# Designing an antibody against a MoaD/ThiS family protein

How does an antibody grip a tail that offers almost no side chains? The target, a MoaD/ThiS family protein from a Candidatus Bathyarchaeota archaeon, ends in a pair of glycines. Beside them lie hydrophobic side chains, so a binder faces both greasy surface and polar backbone.

Target sequence: MIMRVLFKFYGNLMNYFGEKASIEVEEGVTVQEALMKLKLVDGTPAYASIFVNTHLQMFIVFVSGKHADLNTRLKGENVEVTVLPPIMGG

Starting antibody Fv: VH: EVQLVESGGGLVQPGRSLRLSCAASGFTFSDYFMHWVRQVPGKGLEWVSGISPIGNIKGYVKSVKGRFTISRDNAKNSLYLQMNSLRAEDTALYYCVKVRVTLEDGDSDRSWGQGTLVTVSS VL: DIQMTQSPSTLSASVGDRVTITCRASQSIKDYLAWYQQKPGKAPKFLIYKASNLARGTPSRFSGSGDGTEFSLTISSLQPDDFATYYCLETFNPTPTFGQGTKVEIK

Backbone model:
């Protein structure tokens, strides 16, 4: 089953993914798997080393307003995923 | 009332280990991102490490990565910092800090403990 | 890694003076900057978030400005309670960085 995921990015991730990105994925993929299917703002595909370079594992993840993480499996038809730096707004 | 009480500091020789603890009360501990911030006496502040509310996400400043391990026990309302291979430059007052987890900014809920002193010298 | 540089390191001022402290980032951090105040023997106190927004309880004589790489904290009329050390903090990166601090002391 195909679902739509809207990502909202904050902090240094905006330099890679922009402020927002939308993608269609199979239901049941993880947040991290969905991120790997995005293109970066420079048009290149996401790649594994970007997660190390941005310290992506340190970011706070919300799925539809609920606290989650990169390993959370996505369900539903339309889902919003927000990715924040660990200290937002100072 | 919110309380954060650090303990476990002391005087140790270079290369040795210490484990810091932070006992939390007065709030729902498992809802908060927790951090360690250190300050060399008479010097500035340095963020050291942070841990997500459920403990599955951990971060470290470059100078301590591979030597320090942050952890938490939500059943005991406690935050920990295991510090291995201590160096003289790790000498500092170590603060436990809770940080708001919500998307809203307006009320930045930042509470700090009083700190526990770690001195690393020969 | 990002460097945060504050200036001046020390500032001598009198009650009633207008005081401005600067903080420079080695790379753009947009508006992801906070300011903290610290008095001797105390934990830091949160003053300003997102470069210009006052935290709860911050007196209105404090103001912040900046975007990108250059930021400032201004105290419009220095009060006795304002003699302290001030730190900026960037939170754009997941490993946040403090500035070195600026000590505001009595002239």
């Amino acid at each position: 089953m195909i679902m739509r995921v809207l990502f909202k990015f904050y902090g240094n991730l905006m330099n890679y993914f922009g402020e927002k990105a939308s993608i269609e994925v199979e239901e049941g993929v993880t947040v991290q798997e969905a991120l790997m299917k995005l293109k970066l703002v420079d048009g290149t595909p996401a790649y594994a080393s970007i997660f190390v370079n941005t310290h992506l594992q340190m970011f706070i993840v919300f799925v539809s307003g609920k606290h989650a993480d990169l390993n959370t499996r996505l369900k539903g038809e339309n889902v919003e995923v927000t990715v924040l730096p660990p200290i937002m707004g100072g | 009332e919110v309380q954060l009480v650090e303990s476990g500091g002391g005087l140790v020789q270079p290369g040795r280990s210490l484990r810091l603890s932070c006992a939390a009360s007065g709030f729902t501990f498992s809802d908060y991102f927790m951090h360690w911030v250190r300050q060399v006496p008479g010097k500035g502040l340095e963020w050291v490490s942070g841990i997500s509310p459920i403990g599955n996400i951990k971060g470290y400043v470059k100078s301590v990565k591979g030597r320090f391990t942050i952890s938490r026990d939500n059943a005991k309302n406690s935050l920990y910092l295991q510090m291995n291979s201590l160096r003289a430059e790790d000498t500092a007052l170590y603060y436990c800090v809770k940080v708001r987890v919500t998307l809203e900014d307006g009320d930045s809920d930042r509470s700090w403990g009083q700190g526990t002193l770690v001195t690393v010298s020969s | 890694d990002i460097q945060m540089t504050q200036s001046p390191s020390t500032l001598s001022a009198s009650v009633g003076d207008r005081v401005t402290i600067t903080c420079r980032a080695s790379q753009s951090i947009k508006d992801y900057l906070a300011w903290y105040q610290q008095k001797p023997g105390k934990a830091p106190k949160f003053l300003i978030y997102k470069a210009s927004n006052l935290a709860r309880g911050t007196p209105s004589r404090f103001s912040g400005s900046g975007d990108g790489t250059e930021f400032s904290l201004t105290i419009s009329s220095l009060q006795p309670d304002d003699f302290a050390t001030y730190y900026c903090l960037e939170t754009f990166n997941p490993t946040p960085t403090f500035g070195q601090g600026t000590k505001v002391e009595i002239k």

Numbering is sequential along each chain, and antibody residues are marked VH or VL. Every structure and binding effect here is computed rather than measured. Each mutant is built on, and compared with, the best design so far: the incumbent.

## 1. VH Pro53Glu/Val99Thr

From what the model says, VH Pro53Glu/Val99Thr likely enhances binding. Both new side chains only graze the target, VH Glu53 at Ile60 and His67, VH Thr99 at Pro86 and Ile87. The benefit may be indirect, since VH Phe33 gains contact with target Met58, and VH Val101 with target Leu84 and Pro86. Both replacements are kept.

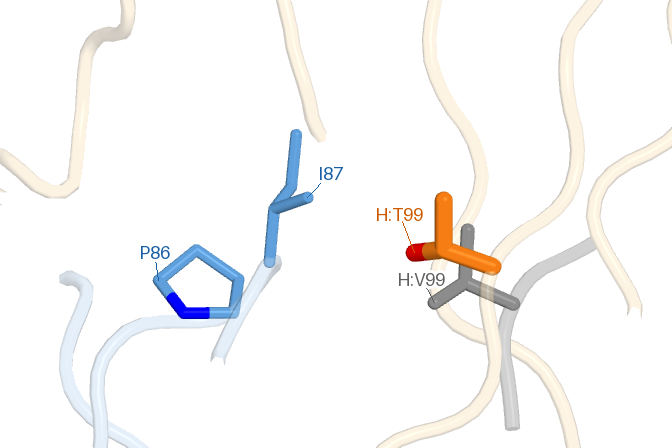
VH Val99Thr beside target Pro86 and Ile87, with the old side chain gray, the new one orange and the target blue. The close-ups each come from a single predicted structure, whose polar contacts are dashed; the discussion ignores those that don't recur across predictions.

## 2. VH Phe33Ala

With VH Phe33Ala, the binder is expected to bind far less tightly. The incumbent's CDR-H1 ring rests against target Met58, Ile60 and Pro86. Alanine is probably too small to cover this hydrophobic patch, and the mutant cannot be placed reliably.

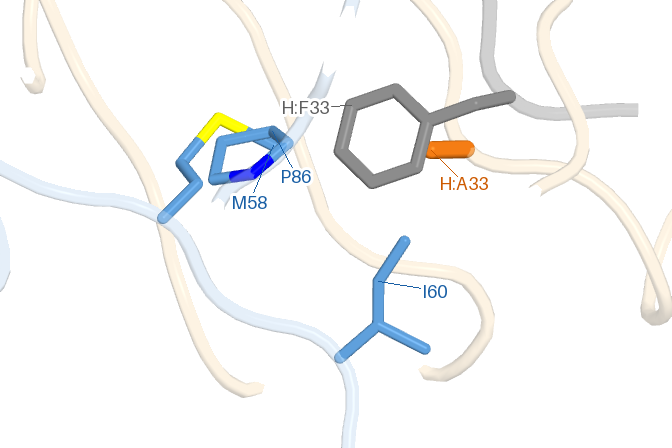
VH Phe33Ala with target Met58, Ile60 and Pro86.

## 3. VH Val101Tyr

The predicted effect of VH Val101Tyr on binding is strongly negative. This CDR-H3 valine nestles among target Ile60, Leu84 and Pro86. Tyrosine may be too bulky there, though its position is uncertain.

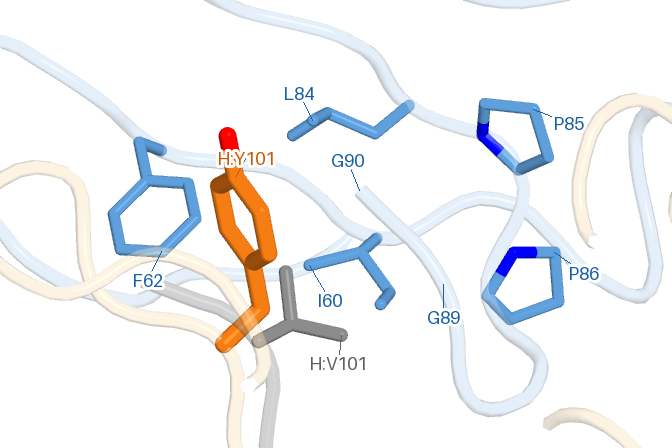
VH Val101Tyr with target Ile60, Phe62, Leu84 and Pro86.

## 4. VH Phe33Val/Leu103Phe

VH Phe33Val/Leu103Phe seems to hurt predicted binding badly. It removes the ring covering target Met58, Ile60 and Pro86, and enlarges a leucine touching target Phe62, Gly65 and Thr82. No dependable structure emerges, but mutant 2 makes the missing ring a plausible cause.

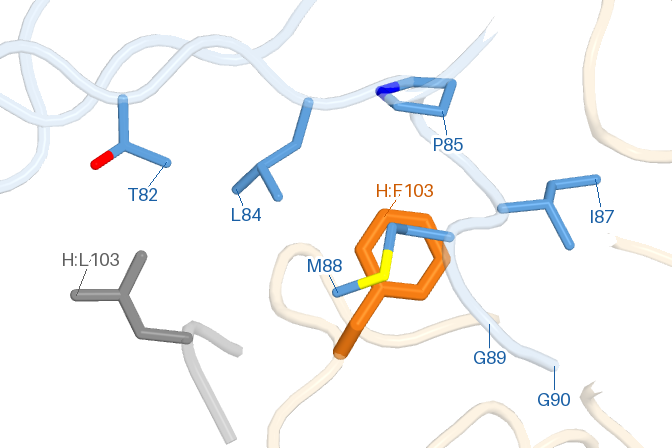
VH Leu103Phe, overlaid on the incumbent's pose, near target Thr82, Leu84 and Pro85.

## 5. VH His35Ala/Lys58Met and VL Phe92Tyr

For the mutant combining VH His35Ala/Lys58Met and VL Phe92Tyr, modelled binding is much worse. In the incumbent, VH His35 meets target Ile87, while VH Lys58 only brushes target Met58. VL Phe92 lies against target Gly11, Asn12 and Asn15, with a backbone-to-backbone hydrogen bond to Asn12. The new arrangement is uncertain, and blame cannot be assigned.

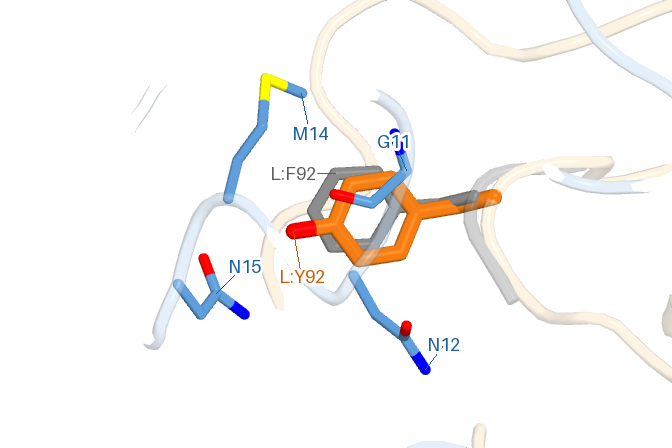
VL Phe92Tyr, overlaid on the incumbent's pose, with target Gly11, Asn12, Met14 and Asn15.

## 6. VH Phe33Met and VL Lys30Val

The computed effect of VH Phe33Met with VL Lys30Val is highly detrimental, leaving no convincing complex. Methionine is hydrophobic but lacks the flat face that phenylalanine offers target Met58, Ile60 and Pro86. Shortening VL Lys30 could also cost its contact with target Met14.

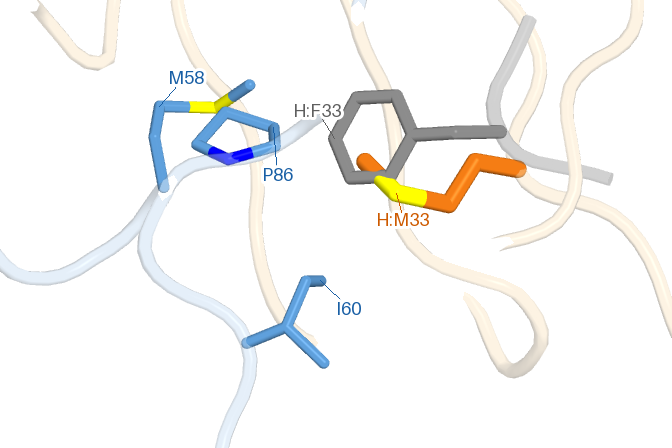
VH Phe33Met with target Met58, Ile60 and Pro86.

## 7. VH Glu53His and VL Tyr49Ser/Pro94Ser

According to the model, VH Glu53His with VL Tyr49Ser/Pro94Ser likely diminishes binding sharply. VH Glu53 makes little contact, but VL Tyr49 flanks target Gly89 and Gly90, and VL Pro94 fits against target His55, Met58, Phe59 and Pro86. Small polar serines plausibly cover neither surface, although no reliable structure confirms this.

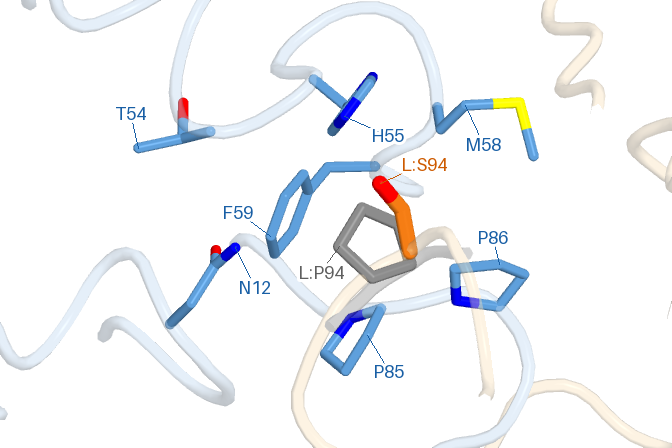
VL Pro94Ser, overlaid on the incumbent's pose, with target His55, Met58, Phe59 and Pro86.

## 8. VL Phe92His

With VL Phe92His, much weaker binding is expected, and the mutant has no clear placement. The stretch around target Gly11, Asn12 and Asn15 is polar, yet it appears to prefer a broad nonpolar ring to a smaller polar one.

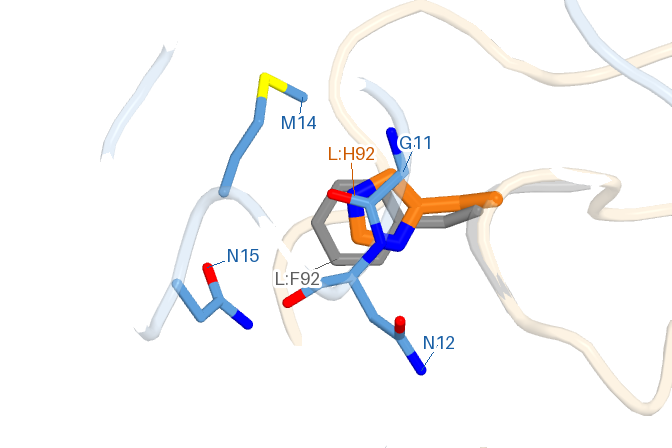
VL Phe92His, overlaid on the incumbent's pose, with target Gly11, Asn12, Met14 and Asn15.

## 9. VH His35Leu and VL Phe92Tyr

The modelled effect of VH His35Leu with VL Phe92Tyr is strongly negative, again without a trustworthy structure. As in mutant 5, the histidine beside target Ile87 disappears while the ring beside target Asn12 gains a hydroxyl. Either could be responsible.

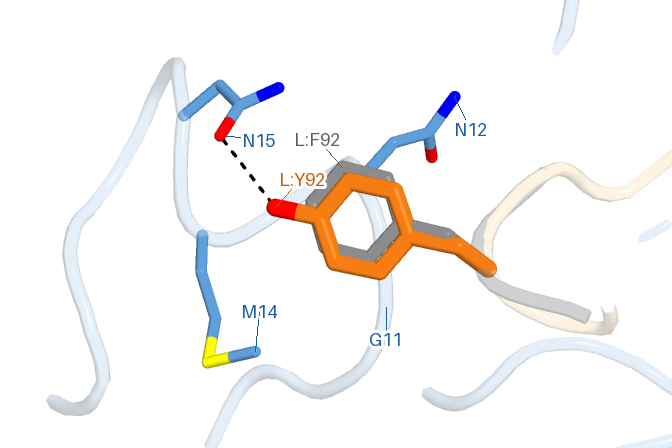
VL Phe92Tyr with target Gly11, Asn12, Met14 and Asn15.

## 10. VL Tyr32Lys

VL Tyr32Lys seems to damage predicted binding severely. The tyrosine hydrogen-bonds to the backbone of target Gly11 and leans against target Gly11, Met14 and Met88. A flexible, charged lysine probably suits these methionines poorly, though where it would sit is unclear.

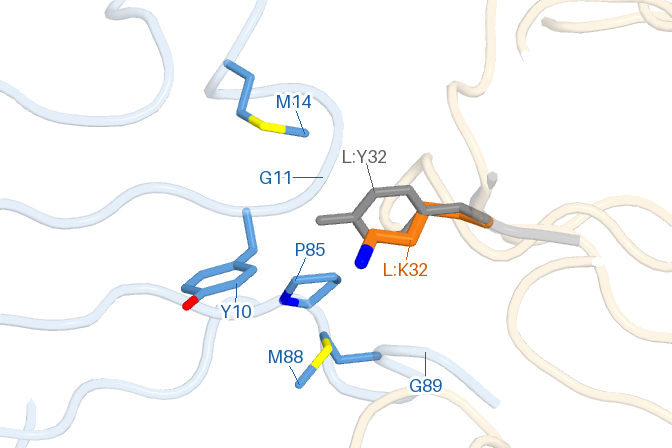
VL Tyr32Lys, overlaid on the incumbent's pose, with target Gly11, Met14 and Met88.

## 11. VL Ala34Asp/Tyr49Met/Phe92Leu

For the VL Ala34Asp/Tyr49Met/Phe92Leu mutant, computed binding is far worse. VL Leu92 keeps the backbone bond to target Asn12 but no longer reaches target Asn15. VL Asp34 skims target Met88, and VL Met49 makes no lasting contact. The binder shifts, and VH Arg110 and VL Lys50 also lose contacts with the terminal glycines, suggesting a loosened hold on the tail.

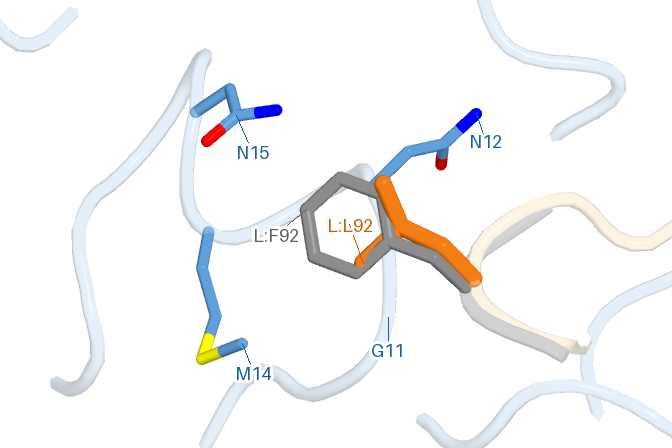
VL Phe92Leu with target Gly11, Asn12, Met14 and Asn15.

## 12. VH Ile57Ser/Val101Ile/Leu103Phe

The predicted effect of VH Ile57Ser/Val101Ile/Leu103Phe is favorable. VH Ser57 trades hydrophobic contact with target Met58 for a hydrogen bond to the backbone of target Gln57. VH Ile101 meets target Ile60 and Phe62, while VH Phe103 only grazes target Tyr10. The new bond may help, but no replacement is tested alone. This mutant becomes the incumbent.

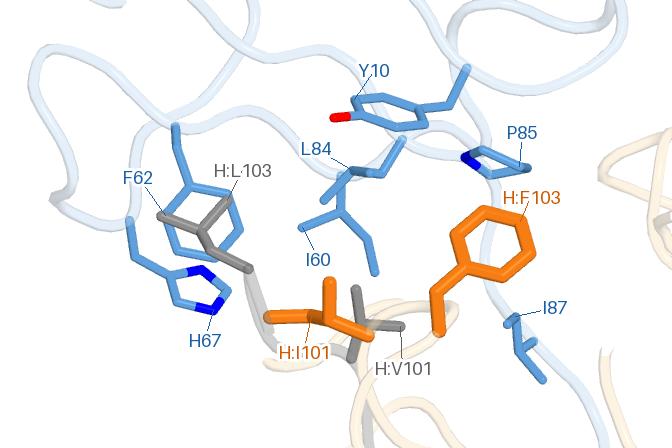
VH Val101Ile/Leu103Phe with target Tyr10, Ile60, Phe62 and Leu84.

## 13. VH Asp105Gly

From what the model says, VH Asp105Gly likely strengthens binding. The aspartate has no stable contact, and glycine merely brushes target Gly89 and Gly90. However, the binder repositions: VH Thr99 hydrogen-bonds to the backbone of target Pro86, VH Ile101 reaches target Met88, and VH Phe103 meets target Gly65. Less charge or more flexibility may let CDR-H3 settle better. The replacement is kept.

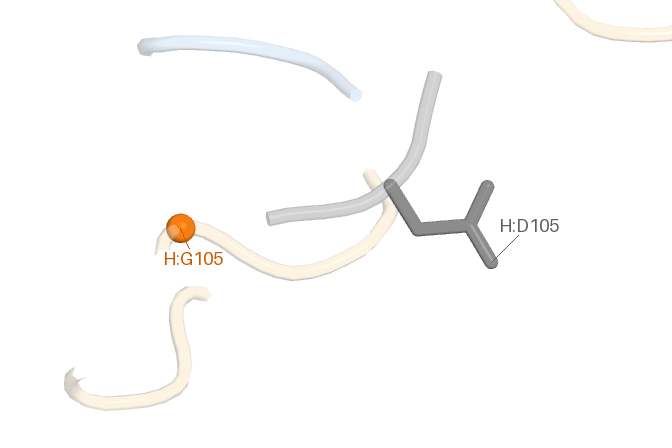
VH Asp105Gly, with the earlier binder overlaid on the new pose.

## 14. VH Glu53Tyr/Gly59His

With VH Glu53Tyr/Gly59His, the binder is expected to bind much less tightly. VH Glu53 now hydrogen-bonds to target His67, whereas tyrosine only rests against it. VH His59 adds contact with target His55 and Met58, as does VL Pro96 with target Ile87. The lost bond may outweigh these gains, but the contacts do not fully explain the drop.

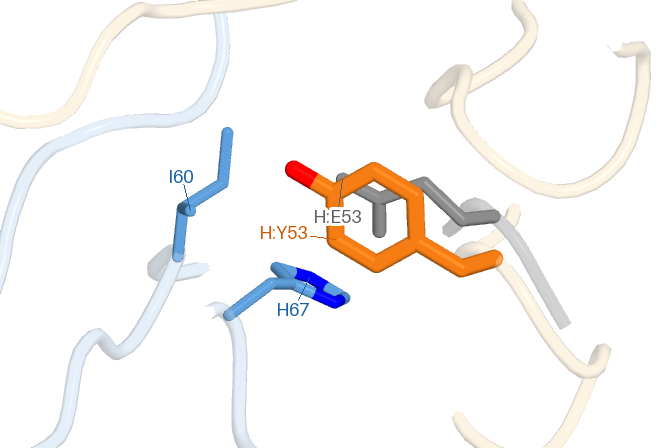
VH Glu53Tyr with target Ile60 and His67.

## 15. VH Ser57Thr and VL Pro94Asp

The computed effect of VH Ser57Thr with VL Pro94Asp is strongly negative. VH Thr57 touches target Met58 instead of bonding to target Gln57. VL Asp94 hydrogen-bonds to both residues' backbones but abandons target His55, Phe59 and Pro86, and VH Thr99 loses its bond to target Pro86. The new bonds may not repay putting a charge in hydrophobic surroundings.

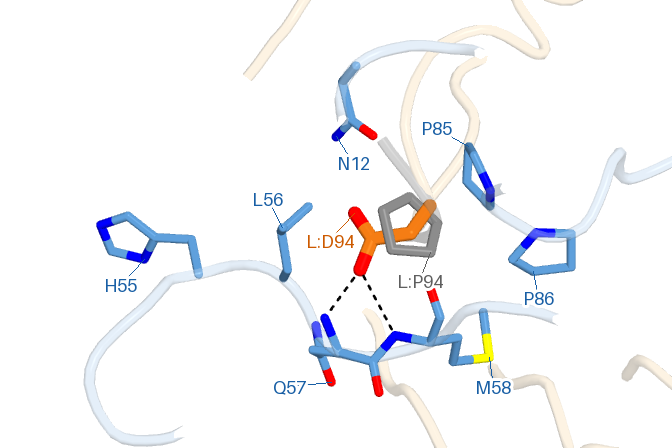
VL Pro94Asp with target His55, Leu56, Gln57, Met58 and Pro86.

## 16. VH Gly59Ile/Thr99Lys and VL Tyr32Phe

VH Gly59Ile/Thr99Lys with VL Tyr32Phe seems to hurt modelled binding greatly and yields no credible complex. It removes the hydroxyls that presumably bond to the backbones of target Pro86 and Gly11, and adds bulk near target Met58. Any of these could contribute.

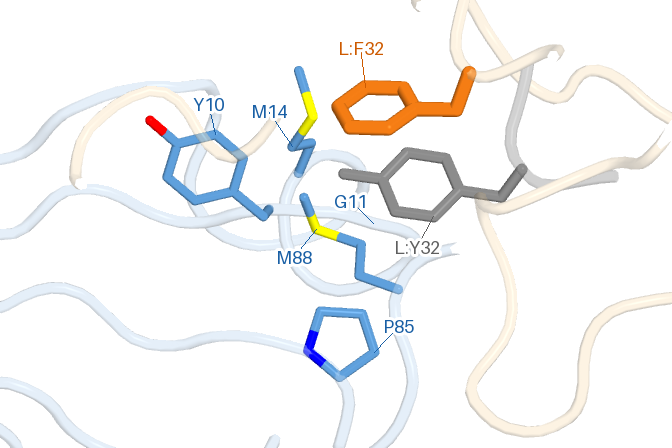
VL Tyr32Phe with target Tyr10, Gly11, Met14 and Met88.

## 17. VH Ser57Phe/Thr99Phe/Ile101Phe

For the VH Ser57Phe/Thr99Phe/Ile101Phe mutant, predicted binding is far worse. Rings replace the small hydrogen-bonding partners of target Gln57 and Pro86, along with the isoleucine among target Ile60, Leu84, Pro86 and Met88. Crowding and lost bonds are plausible causes, though the geometry is unresolved.

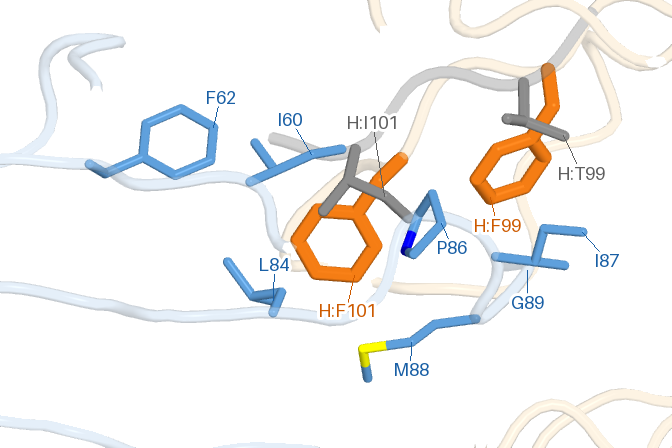
VH Thr99Phe/Ile101Phe, overlaid on the incumbent's pose, with target Ile60, Leu84, Pro86, Ile87 and Met88.

## What this target wants

The best design is mutant 13, carrying VH Pro53Glu/Ile57Ser/Val99Thr/Val101Ile/Leu103Phe/Asp105Gly and an unchanged VL. It is predicted to bind far better than the start, through a confidently modelled interface.

Final sequences: VH: EVQLVESGGGLVQPGRSLRLSCAASGFTFSDYFMHWVRQVPGKGLEWVSGISEIGNSKGYVKSVKGRFTISRDNAKNSLYLQMNSLRAEDTALYYCVKTRITFEGGDSDRSWGQGTLVTVSS VL: DIQMTQSPSTLSASVGDRVTITCRASQSIKDYLAWYQQKPGKAPKFLIYKASNLARGTPSRFSGSGDGTEFSLTISSLQPDDFATYYCLETFNPTPTFGQGTKVEIK

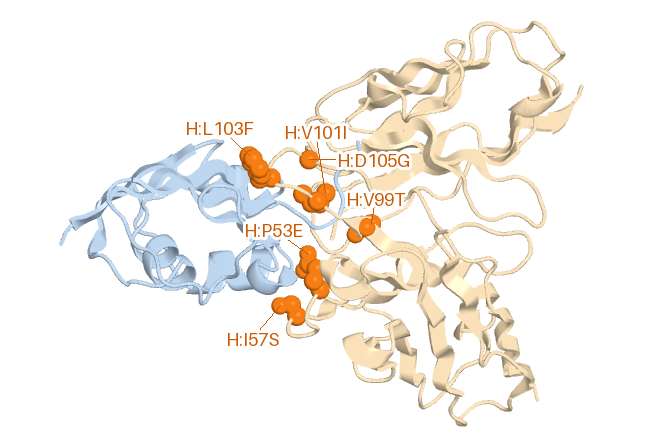
The final complex, with the target pale blue, the binder pale orange and side chains that differ from the start as orange spheres.

The predictions favor hydrophobic cover over target Met58, Ile60, Leu84 and Pro86, supplied by phenylalanine at VH 33, valine or isoleucine at VH 101 and proline at VL 94. They also favor VL Tyr32 and Phe92 around target Gly11 and Asn12. VH His35 and VL Tyr49 along the tail appear worth keeping, although they, like VL Pro94, are only changed in combination.

Around this core, the favored design uses small hydroxyl side chains at VH 57 and 99 to reach target backbone, glutamate at VH 53 for target His67, and glycine at VH 105. The predictions discourage removing the central aromatic rings, putting an aromatic at VH 101, or adding charge against the target's methionines. Extra contacts alone do not guarantee better predicted binding.